The binder covers a mostly helical surface on a bacterial glycosyl transferase family 28 C-terminal domain-containing protein. Methionine, leucine and tryptophan side chains form a hydrophobic patch there, bordered by loops that offer backbone groups and polar side chains.

Target sequence: MIFVTVGSQMAFDRLIRAVDQWAAARIDRVDVLAQVGQGAYATKAIRTVHSLTPAQFRQACEDADVVVAHAGMGSVLTALELGRPIVLLPRRGELQETRNDHQLATARWLATRQGVLVAEHEDQLAGLIEKALVLRAAPMAISSQASATLLGALDQFIAGGLA

Starting minibinder, 67 residues: SLSPEDEYLEDLFDFFRDVSKYLREEFGLDLRDSEYYDKLIKNPKILKRMKKLGIYNEDDFADYVGF

Computed backbone of the complex, before any changes:
Amino acid sequence: MIFVTVGSQMAFDRLIRAVDQWAAARIDRVDVLAQVGQGAYATKAIRTVHSLTPAQFRQACEDADVVVAHAGMGSVLTALELGRPIVLLPRRGELQETRNDHQLATARWLATRQGVLVAEHEDQLAGLIEKALVLRAAPMAISSQASATLLGALDQFIAGGLA
Amino acid sequence: SLSPEDEYLEDLFDFFRDVSKYLREEFGLDLRDSEYYDKLIKNPKILKRMKKLGIYNEDDFADYVGF
């Protein structure tokens, strides 16, 4: 299951539409639940709810293989605590999605952390969601080792070492 | 070393992680519960960190949390 959240206060139809379009274009069915808040976009392929209680929100994150969210600190911390990959699309002040660009700076900084993937534009979401699903399916811990795993694999290849 | 902006963002992330833990351990609450802010401002160390980070009221706090 993929859990999408935009918070409860402001619409974020740019995110919801991009996820819905990605889900609709897939050959195989994917189960997506989206908390849309004040959003007005009518979805075709994904399930939506306007709001969730705190317990329902945590349960949705626990049920999720991947979380897709605006760059709010609460969703990021919850996903990382649960070891779920999270894909972020930051809200933009220039698009009247938020009062300022705090989310953009936060997301760019967070992109350096394990388990966090950042789409600067909605057209990147499909690829990053697919990448996050692959990361979730790996039997290894997704946590602190993703960058180290890549560097380790390169070192092993160069040395000719591991079977 | 980190730039001043990167140091600020690291402190901000660490702060929200620390207060999330504090609320859970001391009160059985999280940042989505309606009661959390009153608990935070009664702790002088948390209030001091909020001021240092430019978080002066509940609206500032909620803006970063994004629930």
């Amino acid at each position: 299951m993929i859990f999408v959240t935009v918070g409860s206060q402001m619409a974020f139809d740019r995110l919801i539409r991009a996820v819905d379009q990605w889900a609709a274009a897939r050959i195989d069915r994917v189960d997506v639940l989206a908390q849309v808040g004040q959003g007005a976009y009518a979805t075709k392929a994904i399930r939506t709810v306007h709001s969730l209680t705190p317990a329902q929100f945590r349960q949705a994150c626990e049920d999720a293989d991947v979380v897709v969210a605006h760059a709010g600190m609460g969703s990021v911390l919850t996903a990382l605590e649960l070891g779920r990959p999270i894909v972020l699309l930051p809200r933009r002040g220039e698009l009247q999605e938020t009062r300022n660009d705090h989310q953009l700076a936060t997301a760019r900084w967070l992109a350096t952390r394990q388990g966090v993937l950042v789409a600067e534009h909605e057209d990147q979401l499909a690829g990053l969601i697919e990448k996050a699903l692959v990361l979730r399916a790996a039997p290894m811990a997704i946590s602190s080792q993703a960058s180290a795993t890549l560097l380790g694999a390169l070192d092993q290849f160069i040395a000719g070492g591991l079977a | 070393s980190l730039s001043p902006e990167d140091e600020y963002l690291e402190d901000l992330f660490d702060f929200f992680r620390d207060v999330s833990k504090y609320l859970r351990e001391e009160f059985g609450l999280d940042l989505r519960d309606s009661e959390y802010y009153d608990k935070l401002i009664k702790n002088p160390k948390i209030l001091k960190r909020m001021k240092k980070l430019g978080i002066y009221n509940e609206d500032d706090f909620a803006d970063y949390v994004g629930f």

All structures and outcomes here are computed predictions, and none has been tested in the laboratory.

At the start, binder helix 1 lies across target M73, L77, L80, W109 and L110. Binder R32, in a loop, rests against target P54 and F57, while helix 4 and the tail meet the target around H70, G74 and R99. Each trial edits the baseline, the best design so far, and is ranked against it. Edits always name binder residues.

## Trial 1

What does D38K/G66K do?

Prediction: It ranks worse. Binder D38, in helix 2, has no stable target contact, while the backbone of G66 hydrogen bonds to target H70. The variant cannot be placed reliably. The tail may need glycine's flexibility, but either edit could be responsible.

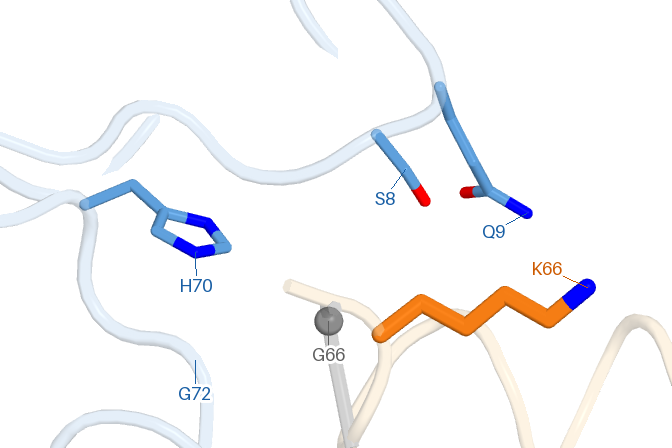
G66K near target S8, Q9, H70 and G72, with the old side chain gray, the new one orange and target residues blue. Here and below, any dashes link polar atoms that lie close in one sampled model; only those that persist from model to model count as bonds in the text.

## Trial 2

How does F13S/Y64Q fare?

Prediction: The pair ranks far worse. Binder F13 sits against target M73, L77, L80, W109 and L110, while binder Y64 contacts target H102 and hydrogen bonds to the M73 backbone. Removing both rings probably strips away much of the packing, though the resulting pose is uncertain.

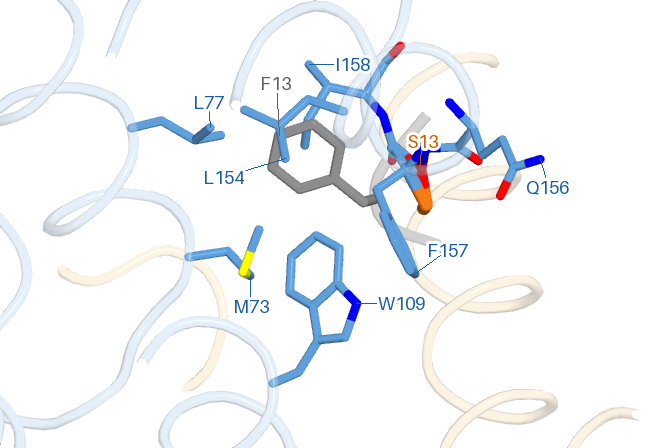
F13S, with target residues including M73, L77 and W109.

## Trial 3

What follows from E10W?

Prediction: This edit ranks far worse. Binder E10, in helix 1, lies against target W109. A second tryptophan might crowd that spot, but no dependable pose emerges to confirm it.

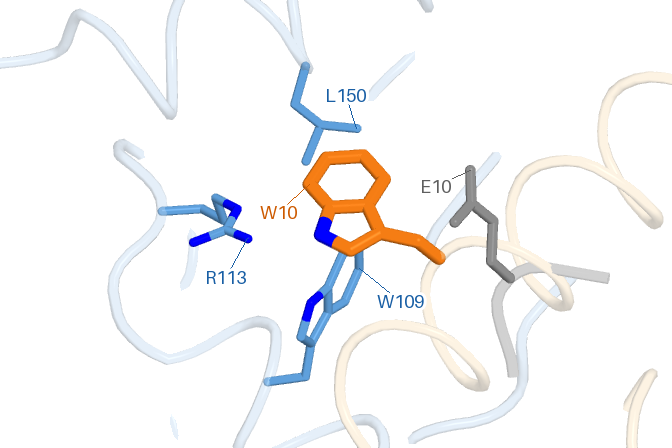
E10W with target W109, R113 and L150.

## Trial 4

Where does F13T/G66P land?

Prediction: It ranks worse, and its placement is unclear. Threonine is much smaller than the ring that covers the target's hydrophobic patch, and proline restricts the binder backbone where it bonds to target H70. Either could explain the decline.

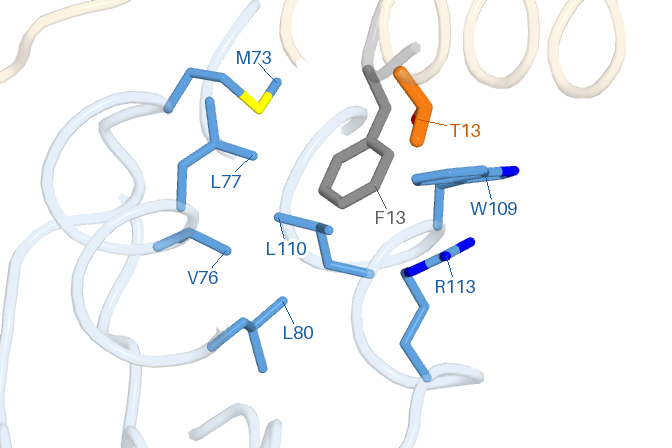
F13T laid onto the earlier pose, among target M73, L77, L80, W109 and L110.

## Trial 5

What happens with R17P/F67W?

Prediction: The variant ranks far worse. Binder R17 only grazes target L77, while binder F67 rests on target F57 and G74. Proline may disrupt helix 1, or tryptophan may overfill the tail's site. Without a trustworthy pose, both remain guesses.

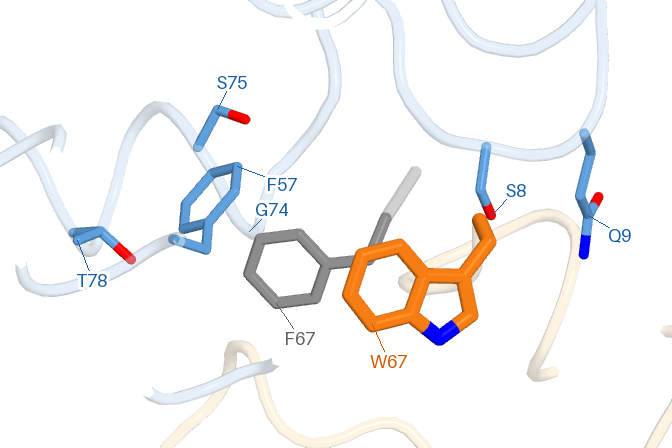
F67W laid onto the earlier pose, near target F57, G74, S75 and T78.

## Trial 6

How does L9Q compare?

Prediction: It ranks far better and becomes the baseline. Binder L9 contacts only target W109. Glutamine keeps that contact, reaches target A105 and hydrogen bonds to target T106, while binder L12 gains contact with target M73. The likely advantage is a side chain that can pack along its length and offer an amide at the patch's polar rim.

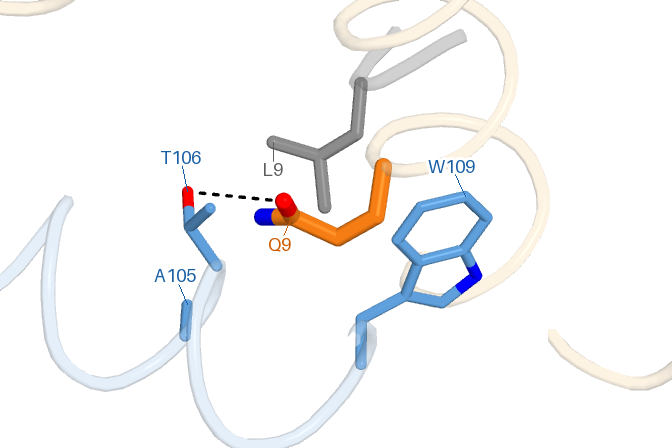
L9Q beside target A105, T106 and W109.

## Trial 7

What is the effect of F13T/D60E?

Prediction: Together they rank far worse. Where binder F13 spans the hydrophobic patch and reaches target R113, threonine only brushes target M73, W109 and L110. Binder E60 fails to keep the salt bridge that D60 makes with target R99, and binder D63 loses its packing there. Two regions suffer at once, so neither edit takes sole blame.

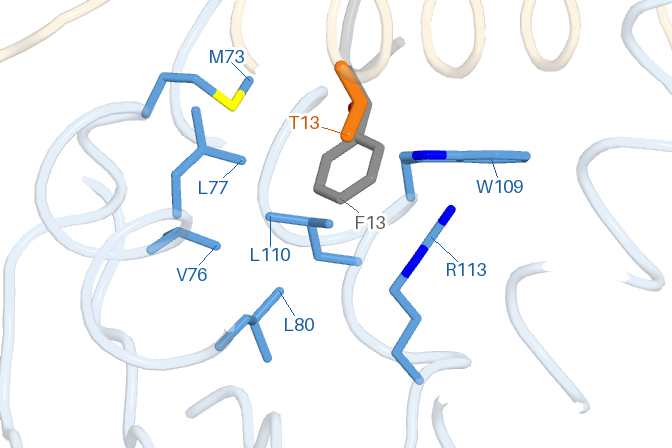
F13T among target M73, L77, L80, W109, L110 and R113.

## Trial 8

What comes of Q9L/G66K?

Prediction: This combination ranks far worse. Leucine gives up the contact with target A105 and the hydrogen bond to T106. Binder K66 bonds through its backbone to target S8 and Q9 instead of H70, and binder F67 picks up target M10, H70 and Q103. Meanwhile binder L12 and V65 lose interactions with target M73, and binder R32 leaves target P54. The new tail contacts apparently fail to offset the losses.

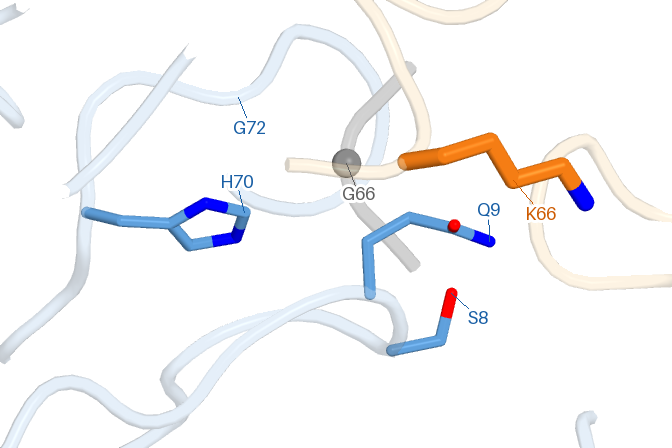
G66K with target S8, Q9, H70 and G72.

## Trial 9

How does V65F turn out?

Prediction: It ranks far worse. At the end of helix 4, binder F65 keeps valine's backbone hydrogen bonds to target M73 and G74 and adds packing against G74. Small gains appear elsewhere, but binder Y64 loses its backbone bond to target M73. The bulky ring may disturb the close fit between the two backbones.

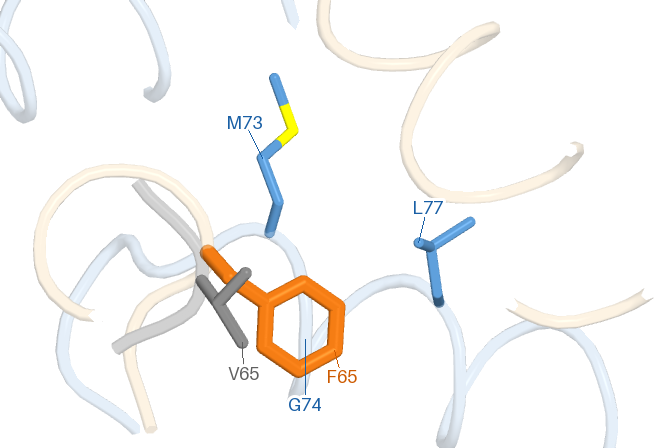
V65F beside target M73, G74 and L77.

## Trial 10

What does R17K do?

Prediction: The ranking is about the same, and the baseline stays. Arginine and lysine both lean on target L77, probably because each has a long hydrocarbon stem beneath its charge.

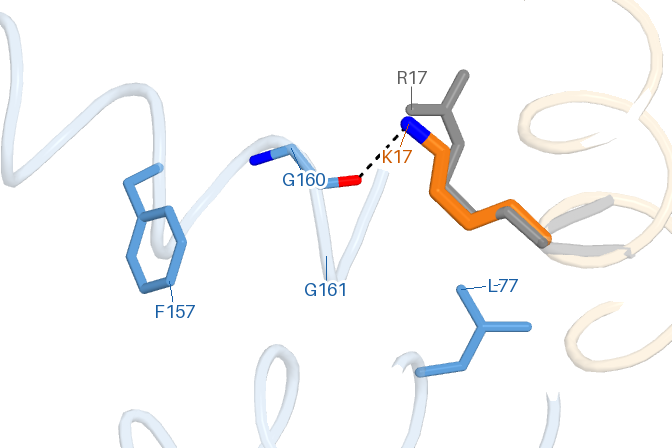
R17K with target L77, F157, G160 and G161.

## Trial 11

Where does D6V leave the design?

Prediction: It ranks roughly level and is not kept. Binder D6 lies against target W109, which valine scarcely reaches. This contact near the start of helix 1 seems to contribute little.

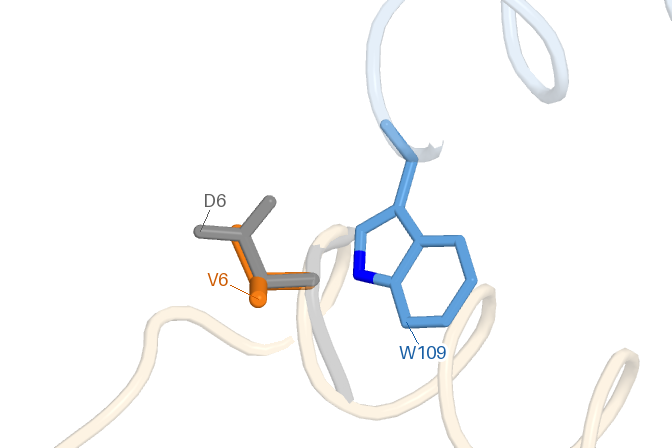
D6V near target W109, with the old binder laid onto the new pose.

## Trial 12

How does R32W/F67L fare?

Prediction: The pair ranks about the same, leaving the baseline in place. Binder W32 preserves the packing against target P54 and F57 and adds G74, but lacks arginine's hydrogen bond to the target L52 backbone. Binder L67 trades target F57 and G74 for a backbone bond to target Q9, and binder R24 comes near the like-charged target R58. Gains and losses may cancel.

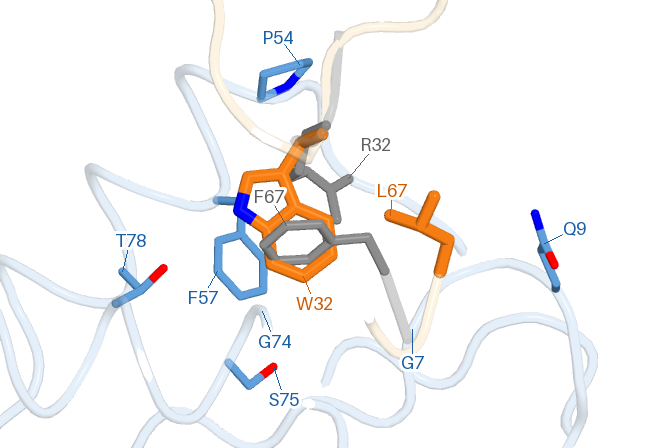
R32W/F67L with target Q9, P54, F57, G74 and T78.

## Trial 13

What happens with L12T/D18S?

Prediction: It ranks far worse, with no reliable placement. In the baseline, binder L12 touches target M73, while binder D18 has no consistent partner. Threonine offers less hydrophobic surface, and the edits may also weaken helix 1, but their effects cannot be separated.

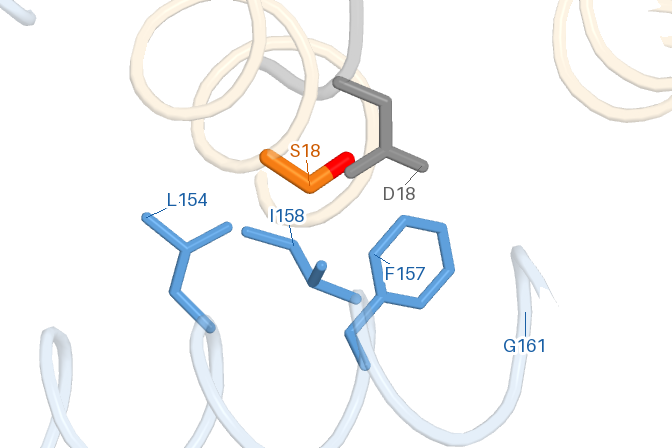
D18S with target L154, F157, I158 and G161.

## Trial 14

What follows from E10D/L12F?

Prediction: These edits rank far worse. Binder E10 and L12 contact target W109 and M73 respectively, and the variant's pose is unresolved. Although charge and hydrophobic character are preserved, aspartate may be too short or phenylalanine too large.

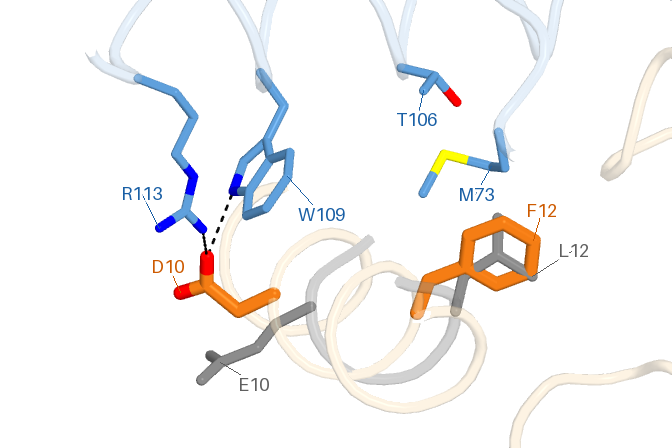
E10D/L12F with target M73, T106, W109 and R113.

## Trial 15

How does R17V/F67L compare?

Prediction: It ranks about even with the baseline and is not carried forward. Binder position 17 switches from target L77 to I158, and position 67 from target F57 and G74 to target Q9. Binder L12 and R32 lose their packing against target M73 and P54 respectively. The contacts do not explain why the ranking holds.

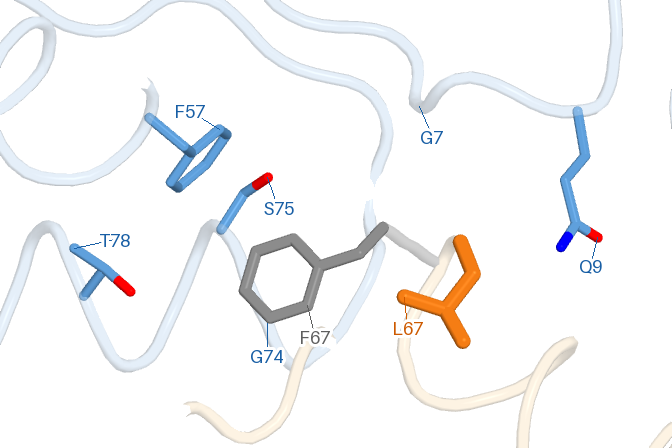
F67L near target G7, Q9, F57 and G74.

## Trial 16

What is the effect of D6L/Q9H?

Prediction: The design ranks far worse. Binder H9 still touches target A105 and W109 but makes no hydrogen bond to T106. Binder L6 hardly meets target W109, and binder L12 loses target M73. Since D6V is tolerated, histidine is the likelier cause, though it is not tested alone.

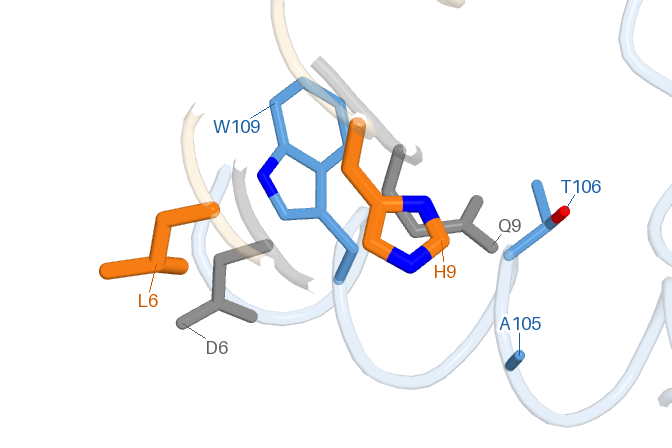
D6L/Q9H beside target A105, T106 and W109.

## Trial 17

Where does D18K land?

Prediction: The charge reversal ranks worse. Binder D18 has no lasting target contact, whereas lysine reaches target L154 and F157. Binder R32 also ends up near target R58, and repulsion between those positive charges may outweigh the added packing.

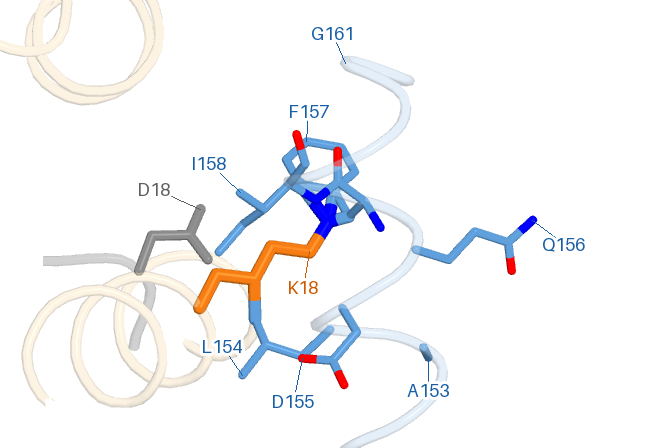
D18K with target residues including L154, F157 and I158.

## Trial 18

What comes of D59E/F67V?

Prediction: The pair ranks better and joins L9Q in the baseline. Binder D59, in helix 4, only skims target R99, while the longer glutamate lies against it and forms a salt bridge. Binder V67 gives up target F57 and G74 and hydrogen bonds through its backbone to target S8. Both changes could help, and neither is isolated.

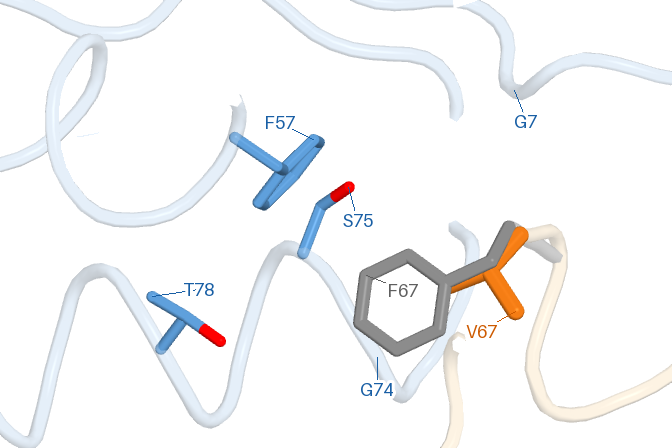
F67V near target G7, F57, G74, S75 and T78.

## Trial 19

How does Q9L/E59D turn out?

Prediction: It ranks worse. Binder L9 keeps target W109 but loses A105, and binder D59 gives up the salt bridge with target R99. Binder D63 also loses a hydrogen bond to target T98, while binder D33 gains target P54. Either reversal could account for the drop.

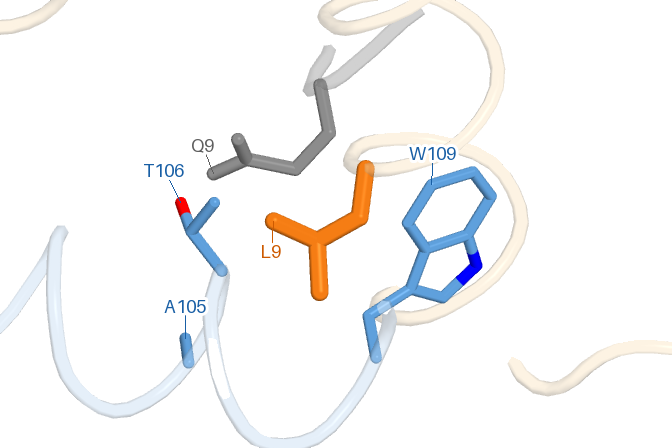
Q9L beside target A105, T106 and W109.

## The resulting design

The best design overall is L9Q/D59E/F67V, from trial 18. It ranks far better than the start, and its interface is predicted with confidence.

Final sequence: SLSPEDEYQEDLFDFFRDVSKYLREEFGLDLRDSEYYDKLIKNPKILKRMKKLGIYNEEDFADYVGV

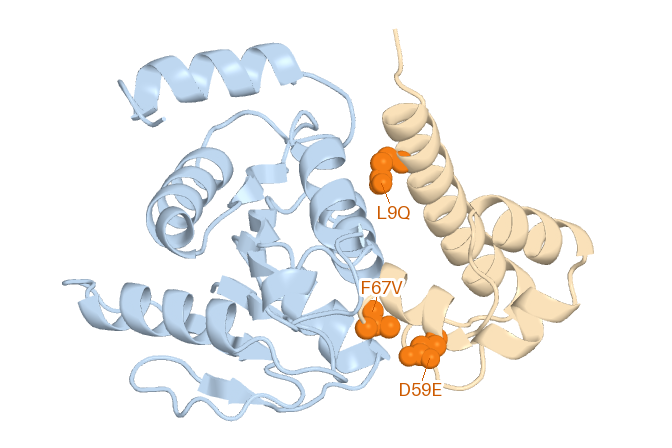
The whole final complex, with the target pale blue, the binder pale orange and the side chains changed by L9Q/D59E/F67V as orange spheres.

## What this target wants

On binder helix 1, the predictions favor a large hydrophobic side chain at position 13, covering the target patch around M73, L77 and W109, with binder E10 and F16 alongside. Every variant that shrinks F13 ranks worse, though each carries a second edit. Glutamine at binder position 9 gives the clearest single gain. Its hydrogen bond to target T106 is absent from the final model, so its fit against target A105 and W109 may matter as well.

On helix 4, the favored design sets acidic E59, D60 and D63 around target R99. The backbone of binder Y64, V65, G66 and V67 then hydrogen bonds to target M73, G74, H70 and S8, an arrangement that seems to suit compact residues at 65 and 66. Binder R24 adds a salt bridge to target E81, and binder R32 covers target P54 and F57. Binder positions 6, 17, 32 and 67 tolerate some variation.

The predictions argue against tryptophan at binder position 10, phenylalanine at 65 and lysine at 18, and, less directly, against replacing L12 or G66 or putting proline in helix 1. They favor preserving the central packing and backbone hydrogen bonds over collecting extra contacts at the edges.